# Redesigning a Helical Minibinder Against a DDE Tnp4 Domain

The target is the DDE Tnp4 domain-containing protein from Bilateria, and the binder is a minibinder of 65 residues.

Target sequence: MRFQFPCLTSIIDCFEIRIEHPKKLKAHAKTYSNYKKWTTAKYLIACHPSGGITFLSKGWGGRASDVHIVRQSGFLSSSYHQPGDQILADRGFTLGEDFAVLGTHLIMPAFTRGRKQLPGKDVEESRVKSNIRIHIVIGVLKGRFHILDGPIPMRLVKSQMDERQHRQEATIDKIVHVCAALVNMPSSVV

Starting binder sequence: MSVFDLEELFTFRSPDIDSLISTARSMIAFLREFIRDSDDPEYREDMEEIIRQLENAVRRLRRQR

A model of the two together, with the target as the first chain:
Amino acid sequence: MRFQFPCLTSIIDCFEIRIEHPKKLKAHAKTYSNYKKWTTAKYLIACHPSGGITFLSKGWGGRASDVHIVRQSGFLSSSYHQPGDQILADRGFTLGEDFAVLGTHLIMPAFTRGRKQLPGKDVEESRVKSNIRIHIVIGVLKGRFHILDGPIPMRLVKSQMDERQHRQEATIDKIVHVCAALVNMPSSVV
Amino acid sequence: MSVFDLEELFTFRSPDIDSLISTARSMIAFLREFIRDSDDPEYREDMEEIIRQLENAVRRLRRQR
């Protein structure tokens, strides 16, 4: 029984929290998620296969792609990775070159459209097993904290700050980070 | 400078008991100040729930020192 990904350090995914519908059409368009069929705030989250949450982004409008959020959230900073690290992501995280620049390796499901380079059975089973971890983490986060069910009132979504700084300080972002920290606390404490 | 530094919440690689207590207390202070500035009762209850969980965490952490 051997890990197929011995250098796996991050398993990543995005999750969404429903927000009150913005009144302004531009804000509504930026936050509307076709997947959720509602306006949302979207977060990039990472976990370690043996540990808890290791990264959580600020909120992005629900229209933002997973690729956009990874590129703009700070997750590609060298401070979060070491050469040789493996990162596991679901389909749609087409960031292979971005991670290669860091000396890391992105693991994703194989292409299915006419491609014949499928991974071996053991590798695919290990990938699926590892990827379940981030879904469990998201499930625990949302299941434990009622406020994350939404819809979140716009006053918590909007920054109360100077325009030059405010998008880093949305109240809902602080609340989601608090919830994530509580999930990360040792089980003997929480 | 923010009273509430979210980057401290995600220094998960070396959390010790004293660091967790300090972080949790900072979060409690932030949320209490936010509640004082808000008169929305529907989200007041949700934030008080988070505060209660943080207070419980601090109490349990202190027992493990």

Structures and outcomes alike were computed here, never measured, so whether any of these designs really binds is unknown.

## The C-terminal half of helix 3

The first mutant carried R60E, a substitution near the end of the binder's third helix. It ranked lower than the starting design, which therefore remained the current lead. The change replaced a long, positively charged side chain with a shorter, negatively charged one. The model could not place either version on the target dependably, so no contact explains the result.

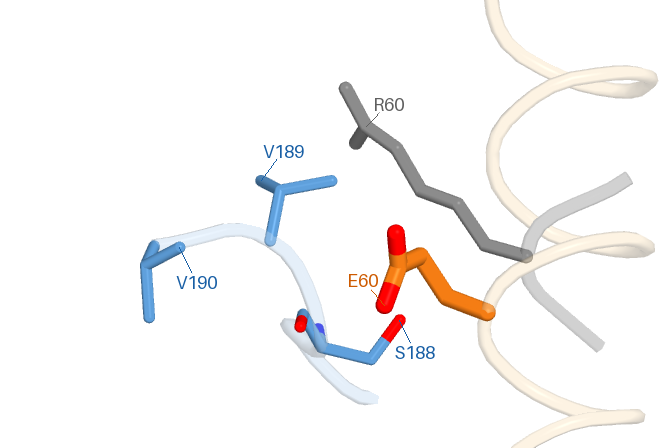
Close-up of R60E, with the old side chain in gray, the new one in orange and target residues S188, V189 and V190 in blue. Here and below, any dashes link polar atoms that lie close in one sampled model; a bond that most other predictions lack is treated as absent in the text.

The next mutant tested A57P, one helical turn earlier in helix 3. This was a predicted loss, and the current lead stayed as it was. Proline cannot supply the backbone hydrogen bond that a position inside a helix normally makes, so damage to the helix itself is a likely reason. With no reliable placement before or after, contacts could not test that idea.

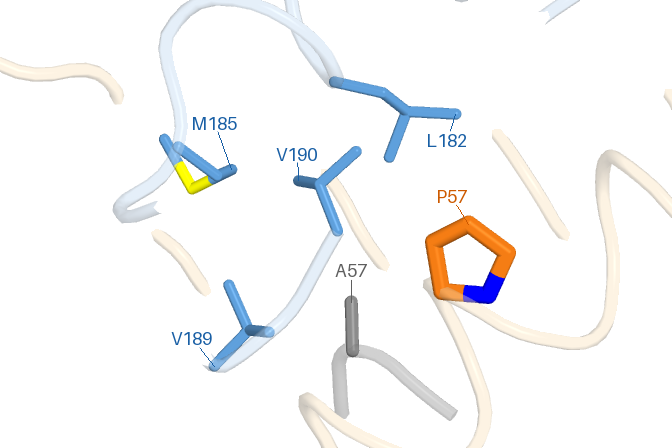
Close-up of A57P, with target residues L182, M185, V189 and V190.

## Helix 1 and the middle of helix 3

In the first helix, L9Q exchanged a greasy side chain for a polar one of similar size. By the score the mutant was inferior, and it was not carried forward. Leucine may have been serving hydrophobic packing that glutamine's amide could not replace. Whether that packing was against the target or within the binder could not be said, because the docked position was still uncertain.

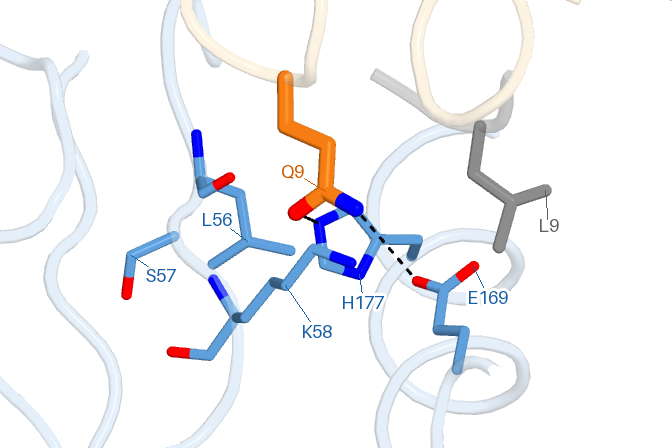
Close-up of L9Q, the old binder laid onto the new pose, with target residues L56, S57, K58, E169 and H177.

F10Y, at the neighboring position, kept the aromatic ring and added a hydroxyl group. The mutant ranked lower, and phenylalanine was retained. The substitution made the side chain slightly larger and more polar, but without a trustworthy pose for either version, the cause stayed open.

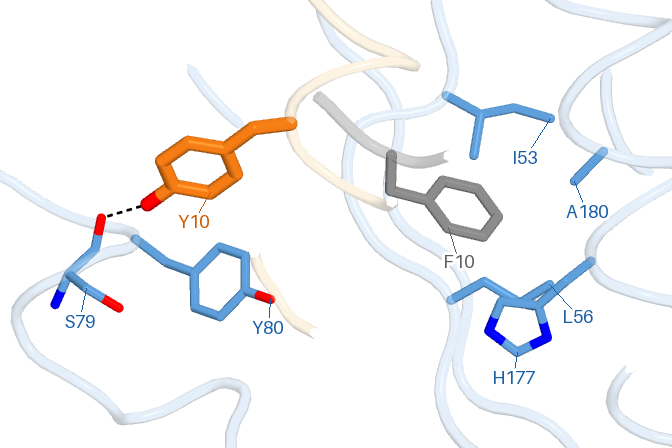
Close-up of F10Y, with target residues I53, L56, S79, Y80, H177 and A180.

Q53Y put a bulky aromatic ring in place of a polar amide midway along helix 3. The model predicted a loss, so Q53 stayed. Tyrosine is larger and lacks the amide, and either difference could have mattered. Again, neither version had a dependable set of contacts to decide between them.

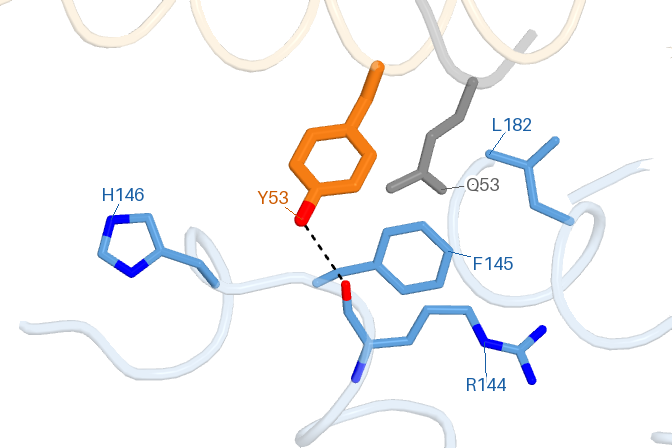
Close-up of Q53Y, with target residues R144, F145, H146 and L182.

## Helix 2

F34L replaced an aromatic side chain in the second helix with a smaller aliphatic one. The mutant ranked higher than the starting design and became the current lead. L34 was now modeled against the target's T171 and I175. A smaller hydrophobic group may suit that spot better, although the old contacts of F34 were never resolved well enough for comparison.

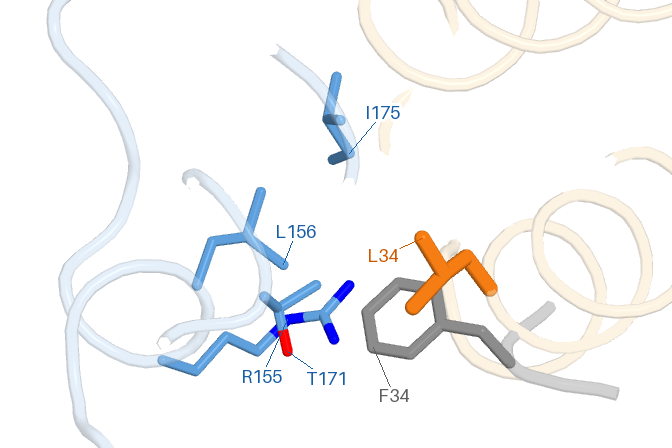
Close-up of F34L, with target residues R155, L156, T171 and I175.

A24F, earlier in helix 2, exchanged a very small side chain for a large aromatic one. It gave a predicted gain and was carried forward. A24 had made no lasting contact with the target, whereas F24 packed against the target's M185. Elsewhere in the binder, F30 gained packing on I175 and L54 on V178. The added hydrophobic surface is a plausible reason for the improvement.

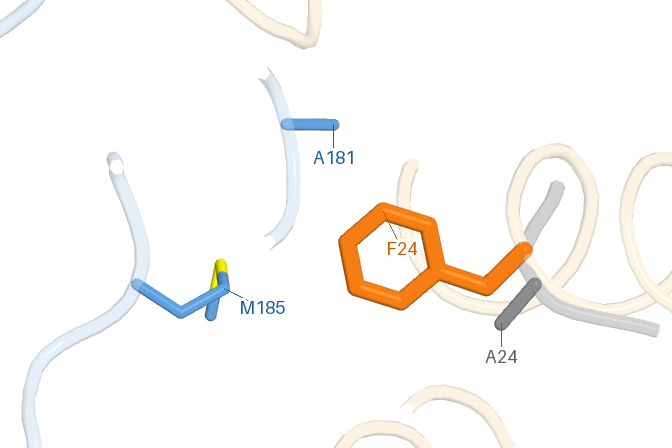
Close-up of A24F, with target residues A181 and M185.

## Helix 1 beside the target strand, and helix 2 beside K174

F10N returned to helix 1, this time replacing the aromatic ring with a small polar amide. The mutant was superior by the score and became the current lead. That is not what the contacts alone would suggest: F10 had packed against the target's I53, T54, L56 and A180, while N10 kept only T54. The modeled interface does not explain the gain.

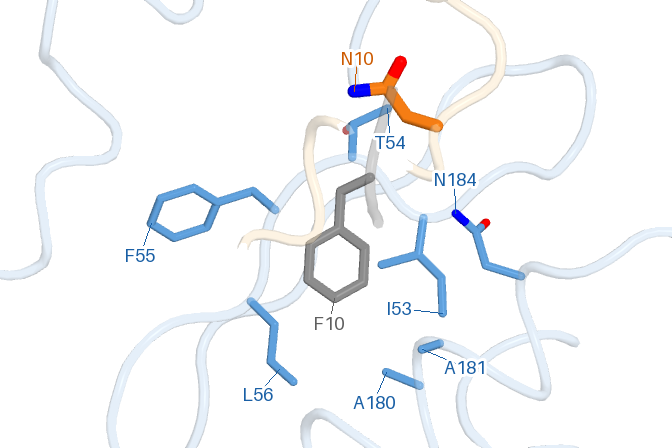
Close-up of F10N, with target residues I53, T54, F55, L56, A180, A181 and N184.

The next mutant combined S2L, in the loop before helix 1, with F30Y in helix 2. Together they ranked lower, and neither was kept. S2 had formed a hydrogen bond with the target's K174, which L2 could not replace. F30 had packed on K174 and I175; Y30 packed on T171 and K174 and formed a hydrogen bond with T171. The binder also shifted: F12 gained I53 and A181, and F24 gained A181, but N10 lost T54, L34 lost I175 and E42 lost H146. Those losses may have outweighed the gains, but the pair cannot be separated.

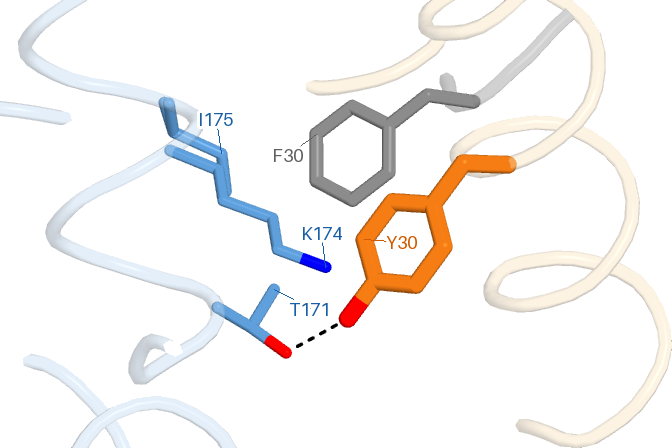
Close-up of F30Y, with target residues T171, K174 and I175.

## The core of helix 3

S38A, in the loop between helices 2 and 3, was paired with L54I in helix 3. The mutant ranked far lower, and the current lead was unchanged. Residue 38 only grazed the target's R155 both before and after. L54 had packed on V178 and L182, while I54 kept only L182. Away from both substitutions, M47 lost its packing on I147 and I175. That lost hydrophobic contact may have contributed, but the large drop cannot be assigned to either substitution.

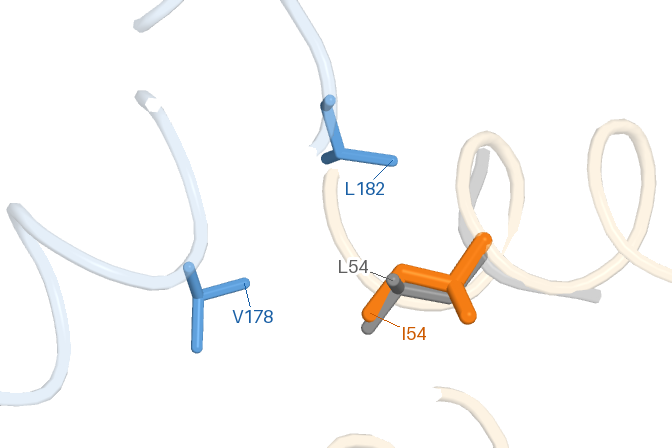
Close-up of L54I, with target residues V178 and L182.

I50S placed a small polar side chain at a position in helix 3 where isoleucine had packed against the target's F145. The result was a large predicted loss, and I50 was retained. Serine offers little hydrophobic surface to an aromatic neighbor, which probably accounts for the drop. The model could no longer settle on a reliable placement for the mutant.

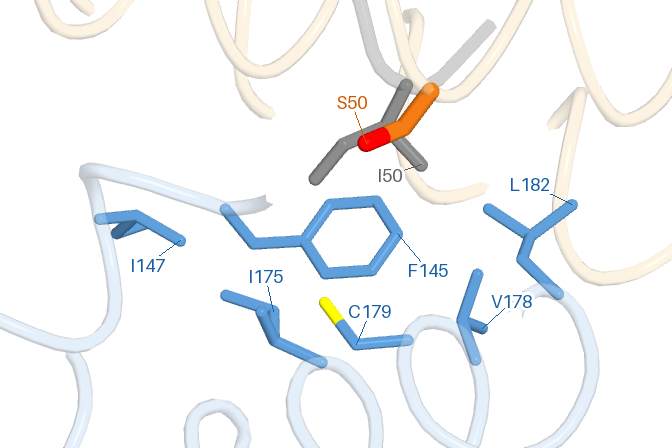
Close-up of I50S, with target residues F145, I147, I175, V178, C179 and L182.

## Helix 1 and the end of helix 3

E7I and T11Q were introduced together in helix 1. The mutant ranked higher, and both substitutions entered the current lead. Their own contacts offered no explanation: E7 had only brushed the target's Y80, I7 had no stable partner, and residue 11 had none before or after. The pose shifted, so that L9 packed on I53 and F55, while L6 lost H177 and F12 lost T54. D5 also came near E169, an unfavorable pairing of negative charges. The source of the gain remained unclear.

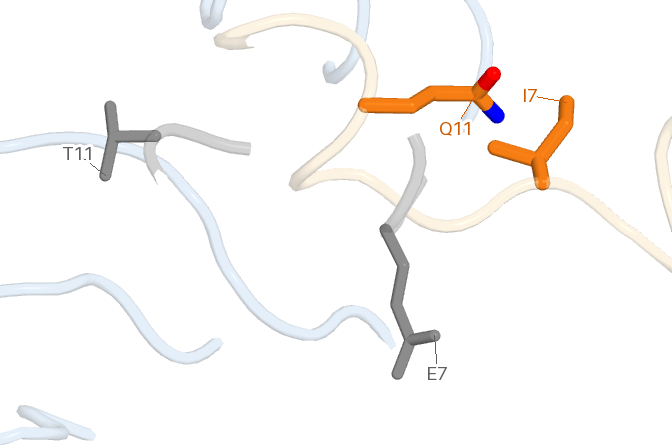
Close-up of T11Q and E7I, the old binder laid onto the new pose, with no target residue close enough to be drawn.

Another pair, L54S and R60Y, changed two positions in helix 3. This mutant was superior by the score and became the current lead. L54 had packed on V178 and L182, which S54 touched only lightly. R60 had packed on V189 and hydrogen-bonded to the backbone of V190; Y60 instead packed on M185 and P186. As the pose shifted, V3 gained K174, H177 and V178, and D5 moved away from E169, though F4 lost V178 and L9 lost I53. The new hydrophobic contacts may have helped, but neither substitution can be credited alone.

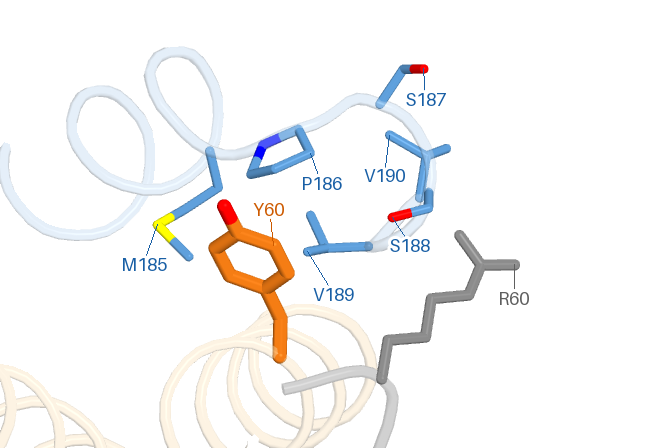
Close-up of R60Y, with target residues M185, P186, S187, S188, V189 and V190.

Q53L replaced the amide at position 53 with a hydrophobic side chain of similar size. It ranked lower, so glutamine stayed. Both residues packed on the target's F145, L182 and V190, so the local contacts do not account for the loss. M47 gained L156 and Y60 gained V189, but V3 lost K174 and V178, and L6 lost V178. As with tyrosine earlier, the amide's polarity was missing, which may be what mattered.

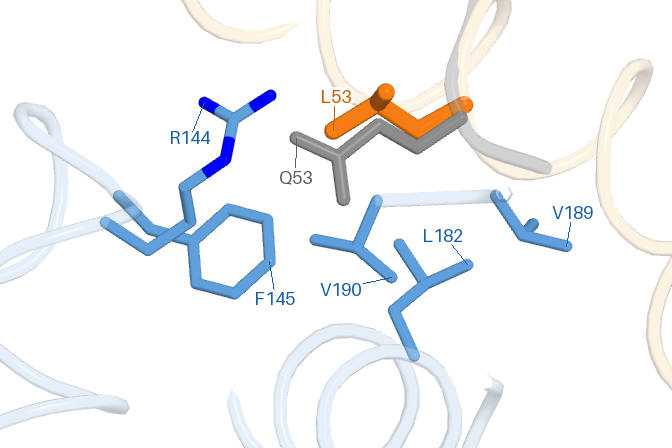
Close-up of Q53L, with target residues R144, F145, L182, V189 and V190.

D5T removed a negative charge from helix 1. The outcome was a predicted loss, and D5 was kept. D5 had no stable contact with the target, while T5 lightly touched E169. The pose shifted: L6 gained K58 and H177, and F12 gained A181, but V3 lost K174, H177 and V178. Losing V3's packing may have cost more than the new contacts returned.

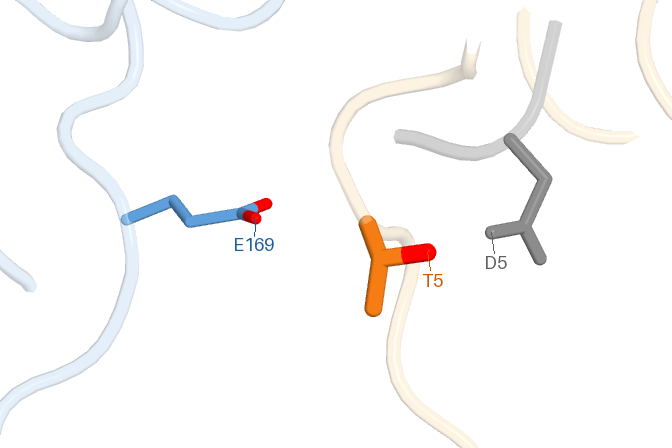
Close-up of D5T, the old binder laid onto the new pose, with target residue E169.

The overall best was therefore the lead carrying E7I, F10N, T11Q, A24F, F34L, L54S and R60Y. It ranked far higher than the starting design, and the model placed it with confidence.

Final binder sequence: MSVFDLIELNQFRSPDIDSLISTFRSMIAFLRELIRDSDDPEYREDMEEIIRQSENAVRYLRRQR

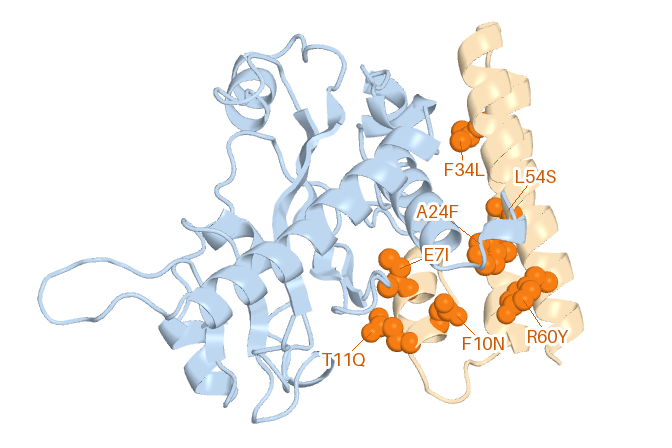
The whole final complex, with the target in pale blue, the binder in pale orange and the side chains that differ from the start as orange spheres.

## What this target wants from a binder

The predictions favor a largely hydrophobic face across all three helices. In helix 1, V3, F4, L6 and I7 cover target residues including K174, H177, V178 and I53, while the side chain of Q11 hydrogen-bonds to the backbone of T54. In helix 2, F24 reaches V178, A181, L182 and M185, and leucine was preferred to phenylalanine at position 34. In helix 3, M47 and I50 pack around I147, I175, F145 and C179; serine at position 50 was strongly disfavored.

Polar groups matter in particular places. E42 and D46 hydrogen-bond with H146, and N56 with the backbone of V189, though none of these three was varied. Glutamine at position 53 outranked both tyrosine and leucine, and asparagine at position 10 outranked phenylalanine despite making fewer contacts.

Some lessons stay tentative. S54 and Y60 were favored only as a pair, as were I7 and Q11, and F30Y was tested only alongside S2L. The predictions advise against proline at position 57, and against assuming that more contact, or less charge at position 5, must improve the design.